Design review of a minibinder against a tetratricopeptide repeat protein

The target is a tetratricopeptide repeat protein from Bacteroidaceae, possibly a single domain of it.

Target sequence: MPTDYNKAFNYFMKAANEESTESYFCIGNCYLNGLGVEKDEKEAARWFLKAAELGEPDSMFHLAWMYQEGIGVEQNSELSTEYLYKAAEAEWEPAIRIIKGED

Starting binder sequence: PSLEEILRRFRRRAGPENPFWLAAVVARYRRYVRELREDPRVSEEDVRDVEDVLRYFERQYEEALREEAARR

Folding the sequences together gives this model.
């Protein structure tokens, strides 16, 4: 317990108030992993959605996983693949590799 | 490739304990930390706080790699 993630979380929230799209993804991860806040999968999905609406592909990839597994959202394979393709359309390599089948 | 095939590939690579997934997360945070270090409006203390989150994910990535190696 030497690390206090609450300071990082507070920084991300301050940056989000200044409309930093980088911070939206980071806030989502804090809620997903319980870093500096109580773990909350529904709240994580909400923040990933905000980032994804702004074109952030890491958040699209996280949403694809959350919809595939029903984490924080109702399970939905169609939405899962939709977000995976959106991440690839943003030229994000990990999504492209999955679609192409590279191991 | 079919939708079913893509979902199968995705399931094998997705999730917070998967090294493919964690490698992408680590790369994302490393890029963000670099940007913050170059921004004069961001204090050194804020950079260090964000770096703590990067190190959290780096540890998750190292653990995921060890578990993958143990399964071989």
């Amino acid at each position: 317990m030497p690390t206090d993630y609450n300071k990082a979380f507070n920084y991300f929230m301050k940056a989000a108030n200044e409309e930093s799209t980088e911070s939206y993804f980071c806030i989502g991860n804090c809620y997903l992993n319980g870093l500096g806040v109580e773990k909350d999968e529904k709240e994580a999905a909400r923040w990933f959605l905000k980032a994804a609406e702004l074109g952030e592909p890491d958040s699209m990839f996280h949403l694809a996983w959350m919809y595939q597994e029903g984490i924080g959202v109702e399970q939905n394979s169609e939405l899962s693949t939709e977000y995976l393709y959106k991440a690839a359309e943003a030229e994000w390599e990990p999504a492209i590799r999955i679609i192409k089948g590279e191991d | 490739p079919s939708l079913e095939e893509i979902l199968r590939r995705f399931r094998r690579r997705a999730g917070p304990e998967n090294p493919f997934w964690l490698a992408a997360v680590v790369a994302r945070y490393r890029r963000y930390v670099r940007e913050l270090r170059e921004d004069p409006r961001v204090s050194e203390e804020d950079v260090r706080d964000v770096e703590d989150v990067l190190r959290y994910f780096e540890r998750q990535y190292e653990e995921a790699l060890r578990e993958e190696a143990a399964r071989r």

All structures and binding effects described here come from modelling, and none should be taken as an experimental result.

The first design carries V25E, in the binder's second helix, and is predicted to strengthen binding. Val25 only grazes target His62, whereas Glu25 hydrogen bonds to both His62 and Asn29. A longer, polar side chain appears to suit this spot, even with the like charge of target Asp58 nearby and the loss of binder Arg31's salt bridge to it. This design becomes the current lead.

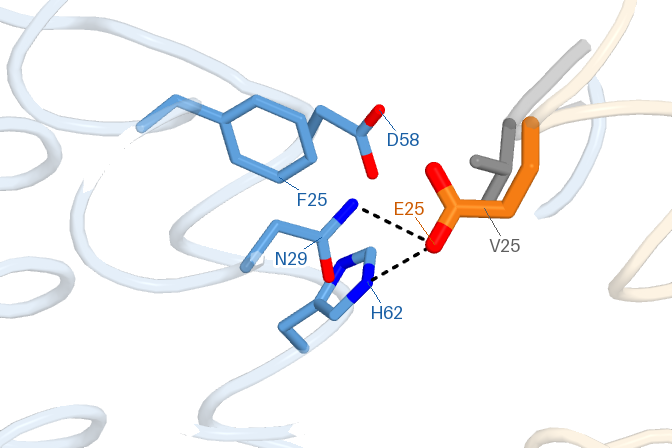
V25E beside target Phe25, Asn29, Asp58 and His62, with the old side chain in gray, the new one in orange and target residues in blue. Throughout, dashed lines are the polar contacts of just the one model drawn; some don't hold up in repeat predictions, and the text doesn't count them.

L7D, in the first helix, leaves predicted binding about the same. Leu7 packs against target Thr81, while Asp7 gives that up for a hydrogen bond to target Gln68, keeping the existing backbone bond to that residue. The exchange seems an even one, and the current lead stays.

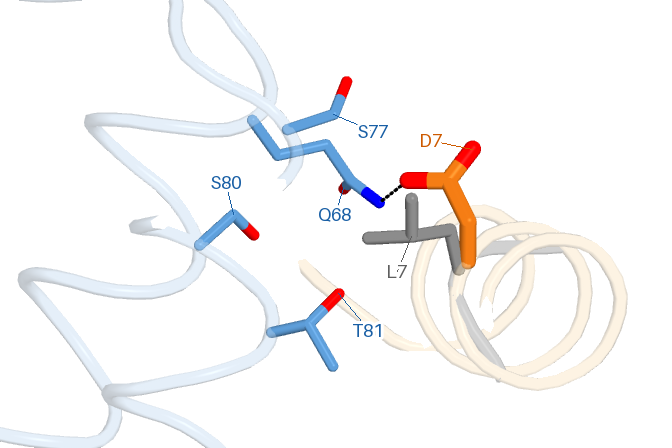
L7D with target Gln68, Ser77, Ser80 and Thr81.

Together, I6V, R13L and D49A are predicted to strengthen binding. In the first helix, Val6 settles against target Ile99, which Ile6 only brushed, and Leu13 gives up Arg13's contacts with target Asp103 for a faint touch on Ile98. In the third helix, Ala49 packs on target Lys7 and Ala8 as Asp49 did. A closer fit at position 6 may help, but no substitution can be credited alone. All three pass into the current lead.

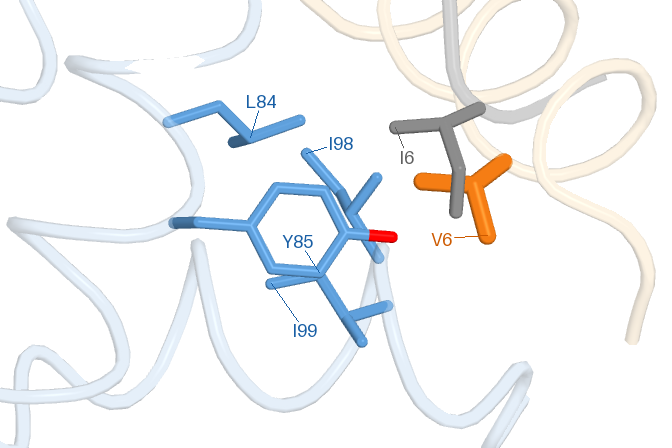
I6V with target Leu84, Tyr85, Ile98 and Ile99.

The design with R9M, R11L and E45Q is predicted to weaken binding sharply. Arg9 hydrogen bonds to the backbone of target Ile98, while Met9 finds no stable contact, and Gln45 loses Glu45's salt bridge to target Lys7. Leu11 reaches beyond Arg11's partner, target Gln68, onto Phe61, Ala64, Trp65 and Leu84, as binder Phe10 loses Ala64 and Trp65. This suggests that the first helix has shifted, with leucine intruding on the phenylalanine's site. The substitutions are dropped.

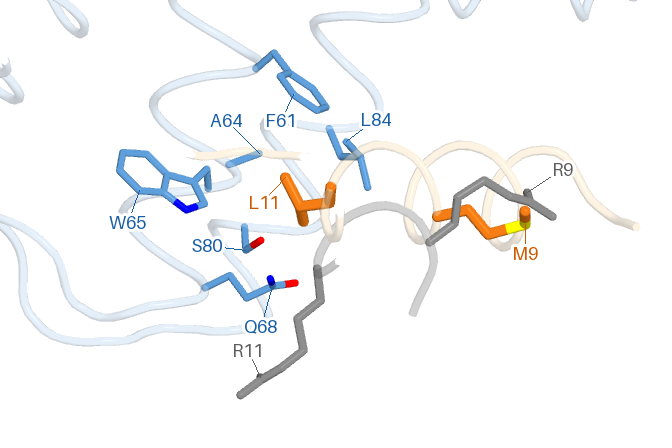
R11L and R9M, with the old binder laid onto the new pose, near target Phe61, Ala64, Trp65, Gln68 and Leu84.

With E35R, in the second helix, predicted binding is essentially unchanged. Glu35 sits near the like charge of target Glu22, and Arg35 turns that pairing into a salt bridge. The contacts do not explain why this brings no gain, and the current lead keeps Glu35.

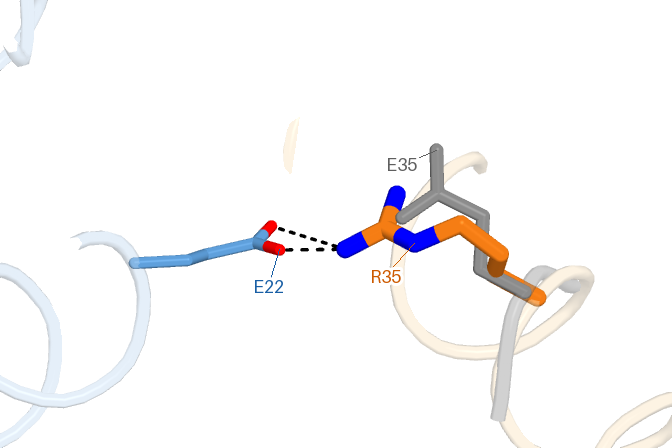
E35R with target Glu22.

Y32L also makes little difference to predicted binding. Tyr32 packs on target Glu22 and Cys26, whereas the smaller Leu32 only skims these and Phe12. The ring's packing therefore seems dispensable, though the substitution offers no advantage and is not kept.

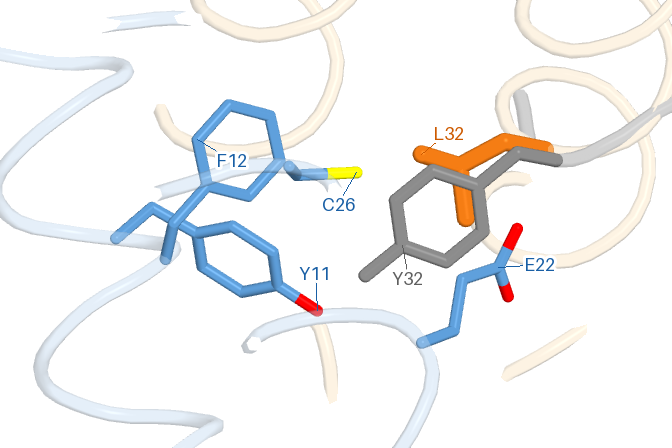
Y32L with target Tyr11, Phe12, Glu22 and Cys26.

Combining V6A, A14M and F57V is predicted to weaken binding greatly. Ala6 hardly reaches target Ile99, and Val57, in the third helix, loses Phe57's packing on target Asn29 and Asn33. Met14, in the loop after the first helix, adds target Phe61 to Ala14's contact with Trp65. Binder Arg9 and Glu25 also lose their hydrogen bonds to target Ile98 and Asn29, respectively. Lost packing and a crowded loop are both plausible causes, and the current lead is retained.

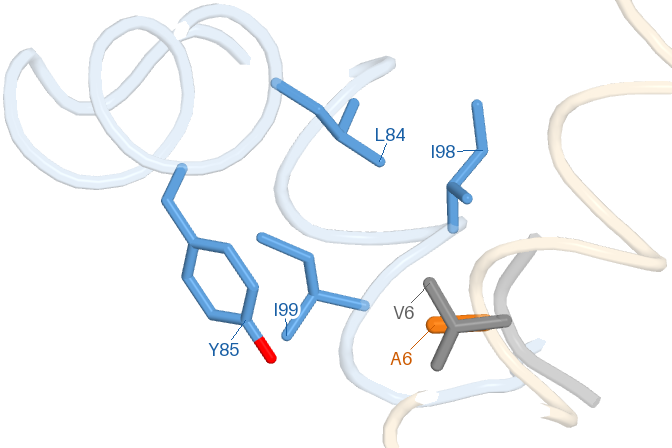
V6A with target Leu84, Tyr85, Ile98 and Ile99.

A large predicted weakening follows R9F, A14G and P16G. Phe9 cannot donate arginine's side-chain hydrogen bond to target Ile98 and holds no steady contact. Ala14 and Pro16 both rest on target Trp65, but Gly14 scarcely meets it and Gly16 lets go. The glycines probably loosen the loop as well, although their effect cannot be separated from that of Phe9. None is carried forward.

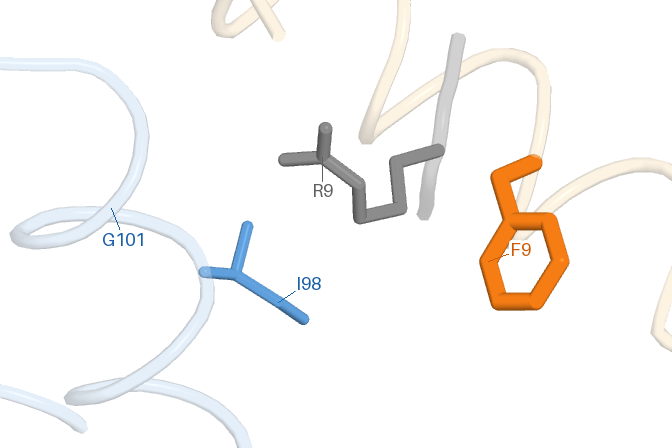
R9F with target Ile98 and Gly101.

V33I, in the second helix, has no appreciable effect on predicted binding. Neither valine nor isoleucine makes lasting contact with the target, so the extra carbon presumably has nothing to gain there. Val33 stays.

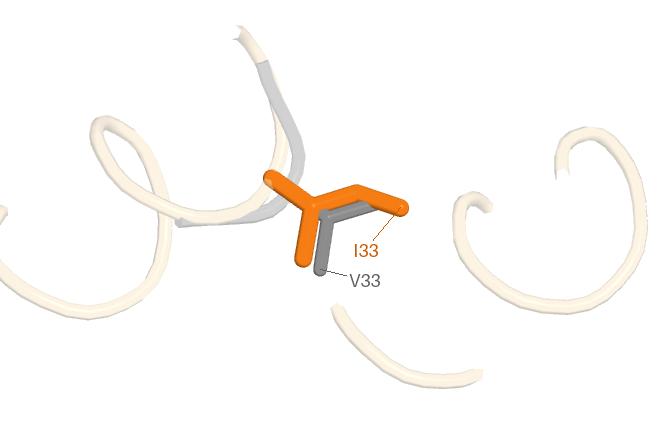
V33I, with no target residue close enough to be drawn.

E25M, Y32R and L36P, all in the second helix, are predicted to weaken binding severely. Met25 packs on target Phe25 and His62 but lacks Glu25's hydrogen bonds. Arg32 replaces tyrosine's packing with a salt bridge to target Glu22, and Pro36 loses Leu36's contact with target Tyr11. Proline tends to disrupt helices, which may explain why binder Glu45 and Asp46 also lose their salt bridges to target Lys7 and Lys14. The design is set aside.

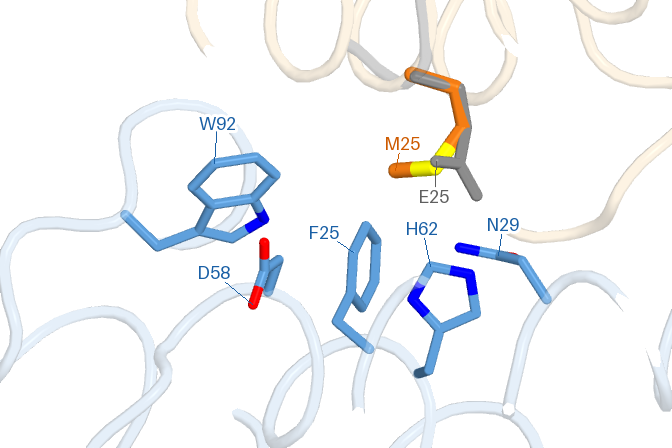
E25M with target Phe25, Asn29, Asp58, His62 and Trp92.

For V6A, P16S and W21Y, the prediction is much weaker binding. Ala6 and Ser16 keep their predecessors' contacts with target Ile99 and Trp65. In the second helix, Trp21 spans target Phe61, His62 and Trp65, while Tyr21 gains a hydrogen bond to His62 but no longer reaches Trp65. The smaller ring may cover this aromatic patch less well, though binder Arg9 also loses its bond to target Ile98 and the cause is not isolated. The current lead stands.

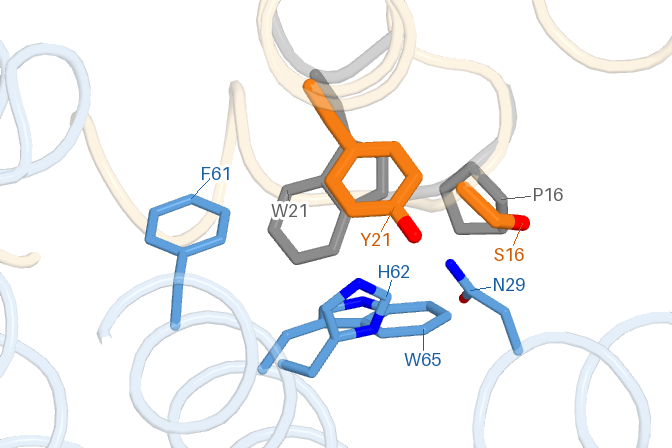
W21Y and P16S with target Asn29, Phe61, His62 and Trp65.

A14Y on its own is predicted to weaken binding markedly. Ala14 lies against target Trp65, but Tyr14 packs on target Ile98 instead, and binder Phe20 loses its own contact with Ile98. The likely reading is that this loop position has too little room for a ring, which then displaces a neighbor. Alanine is kept.

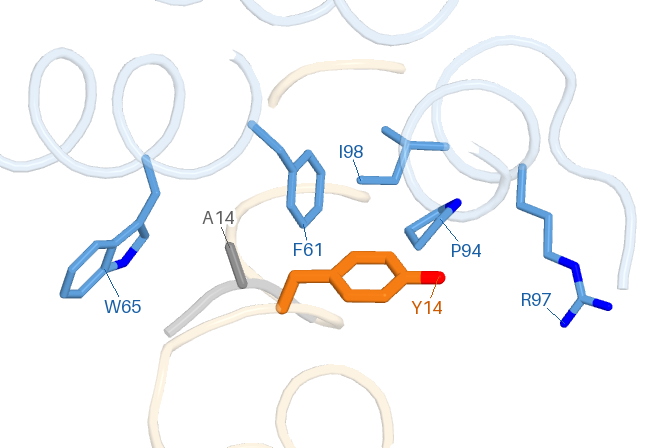
A14Y with target Phe61, Trp65, Pro94, Arg97 and Ile98.

The design bearing E25I, D52N and Y56F is predicted to weaken binding. In the third helix, Asn52 preserves the packing on target Thr3 and Tyr5, and Phe56 that on Tyr5, Asn33 and Leu35. Ile25 packs on target His62 but cannot form glutamate's hydrogen bonds. That loss is the most evident explanation, although the other substitutions may contribute. The current lead is unchanged.

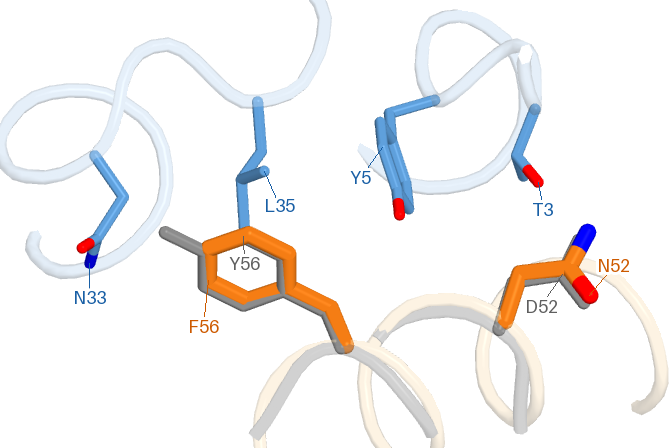
Y56F and D52N with target Thr3, Tyr5, Asn33 and Leu35.

Weaker binding is also predicted for E25T, R28Y and D52L. Thr25 seems too short to bond with target Asn29 and His62 and only grazes them. In the same helix, Arg28 forms salt bridges with target Glu22, Glu56 and Asp58; Tyr28 forfeits these, keeping some packing and bonding to the Glu22 backbone. Leu52 shifts from target Thr3 to Pro2 and Asp4 while staying on Tyr5. A neutral ring probably suits the acidic patch less well, but the effects are mixed together. The design is not adopted.

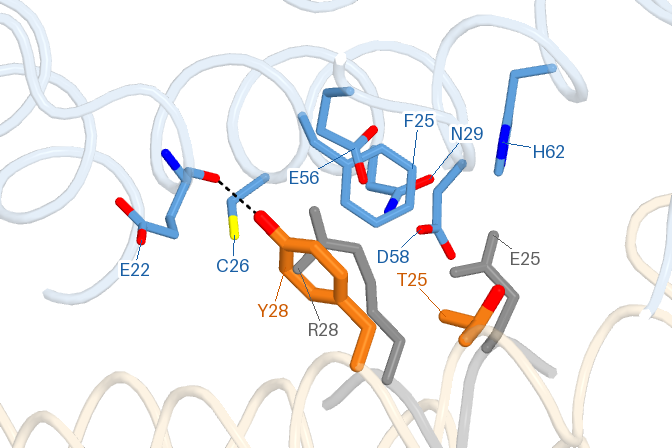
R28Y and E25T with target Glu22, Phe25, Asn29, Glu56, Asp58 and His62.

V6A, F10V and V50I are predicted to weaken binding substantially. Phe10 nestles among target Phe61, Ala64, Trp65, Gln68, Leu84 and Ile98, of which Val10 retains only Trp65 and Leu84. Ala6 loses Val6's packing on target Ile99, while Ile50, in the third helix, adds target Ala8 to its contacts with Tyr11 and Phe12. An underfilled hydrophobic pocket is a likely cause, though every design containing Ala6 has fared badly. These substitutions are discarded.

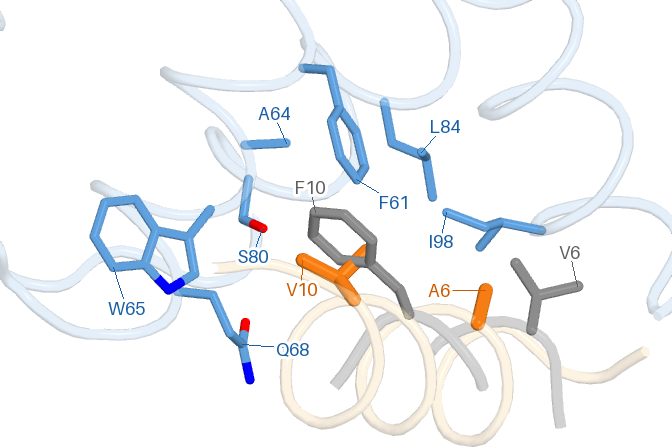
F10V and V6A with target Phe61, Ala64, Trp65, Gln68, Leu84 and Ile98.

R31Y, in the second helix, leaves predicted binding roughly where it was. Arg31 has no stable target contact in the current lead and Tyr31 gains none, so there seems to be little at stake. Arg31 remains.

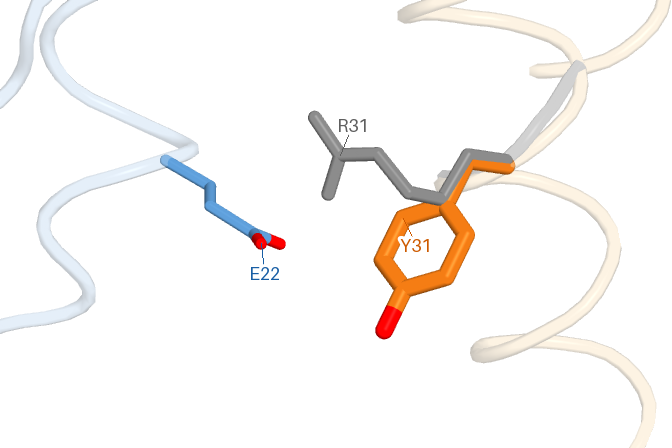
R31Y with target Glu22.

The best design overall carries I6V, R13L, V25E and D49A. It is predicted to bind more strongly than the starting design, and its interface is modelled with confidence.

Final binder sequence: PSLEEVLRRFRRLAGPENPFWLAAEVARYRRYVRELREDPRVSEEDVRAVEDVLRYFERQYEEALREEAARR

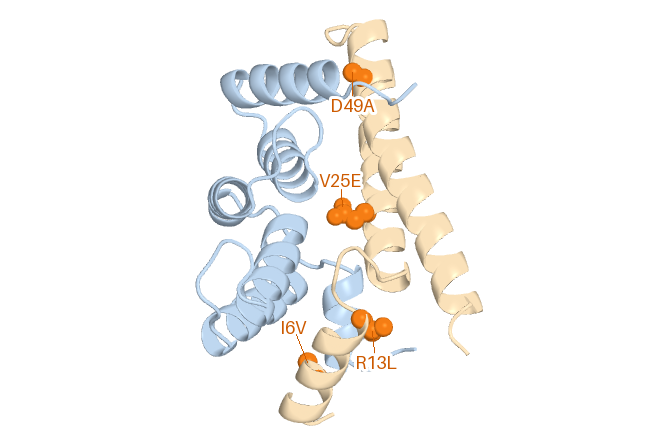
The final complex, with the target in pale blue, the binder in pale orange and side chains that differ from the start as orange spheres.

Against this target, the predictions favor large aromatics at binder positions 10 and 21, covering the patch around target Phe61 and Trp65, with a small Ala14 and Pro16 beside them. They favor valine at position 6 against target Ile99, and Arg9 bonding to the backbone of target Ile98. In the second helix, they favor Glu25 reaching target Asn29 and His62, and Arg28 facing the acidic Glu22, Glu56 and Asp58. The third helix contributes Tyr56 and Phe57 near target Asn33, and Glu45 and Asp46 paired with target Lys7 and Lys14.

Only the gain from Glu25 and the penalty for Tyr14 rest on single substitutions; the other preferences are inferred from combined designs and modelled contacts. Binder positions 7, 31, 32, 33 and 35 tolerate the single substitutions tried, without predicted benefit. The predictions argue against bulk at position 14, short or nonpolar residues at 25, smaller side chains at 10 and 21, alanine at 6, removing Arg9 or Arg28, glycines in the first loop and proline at 36.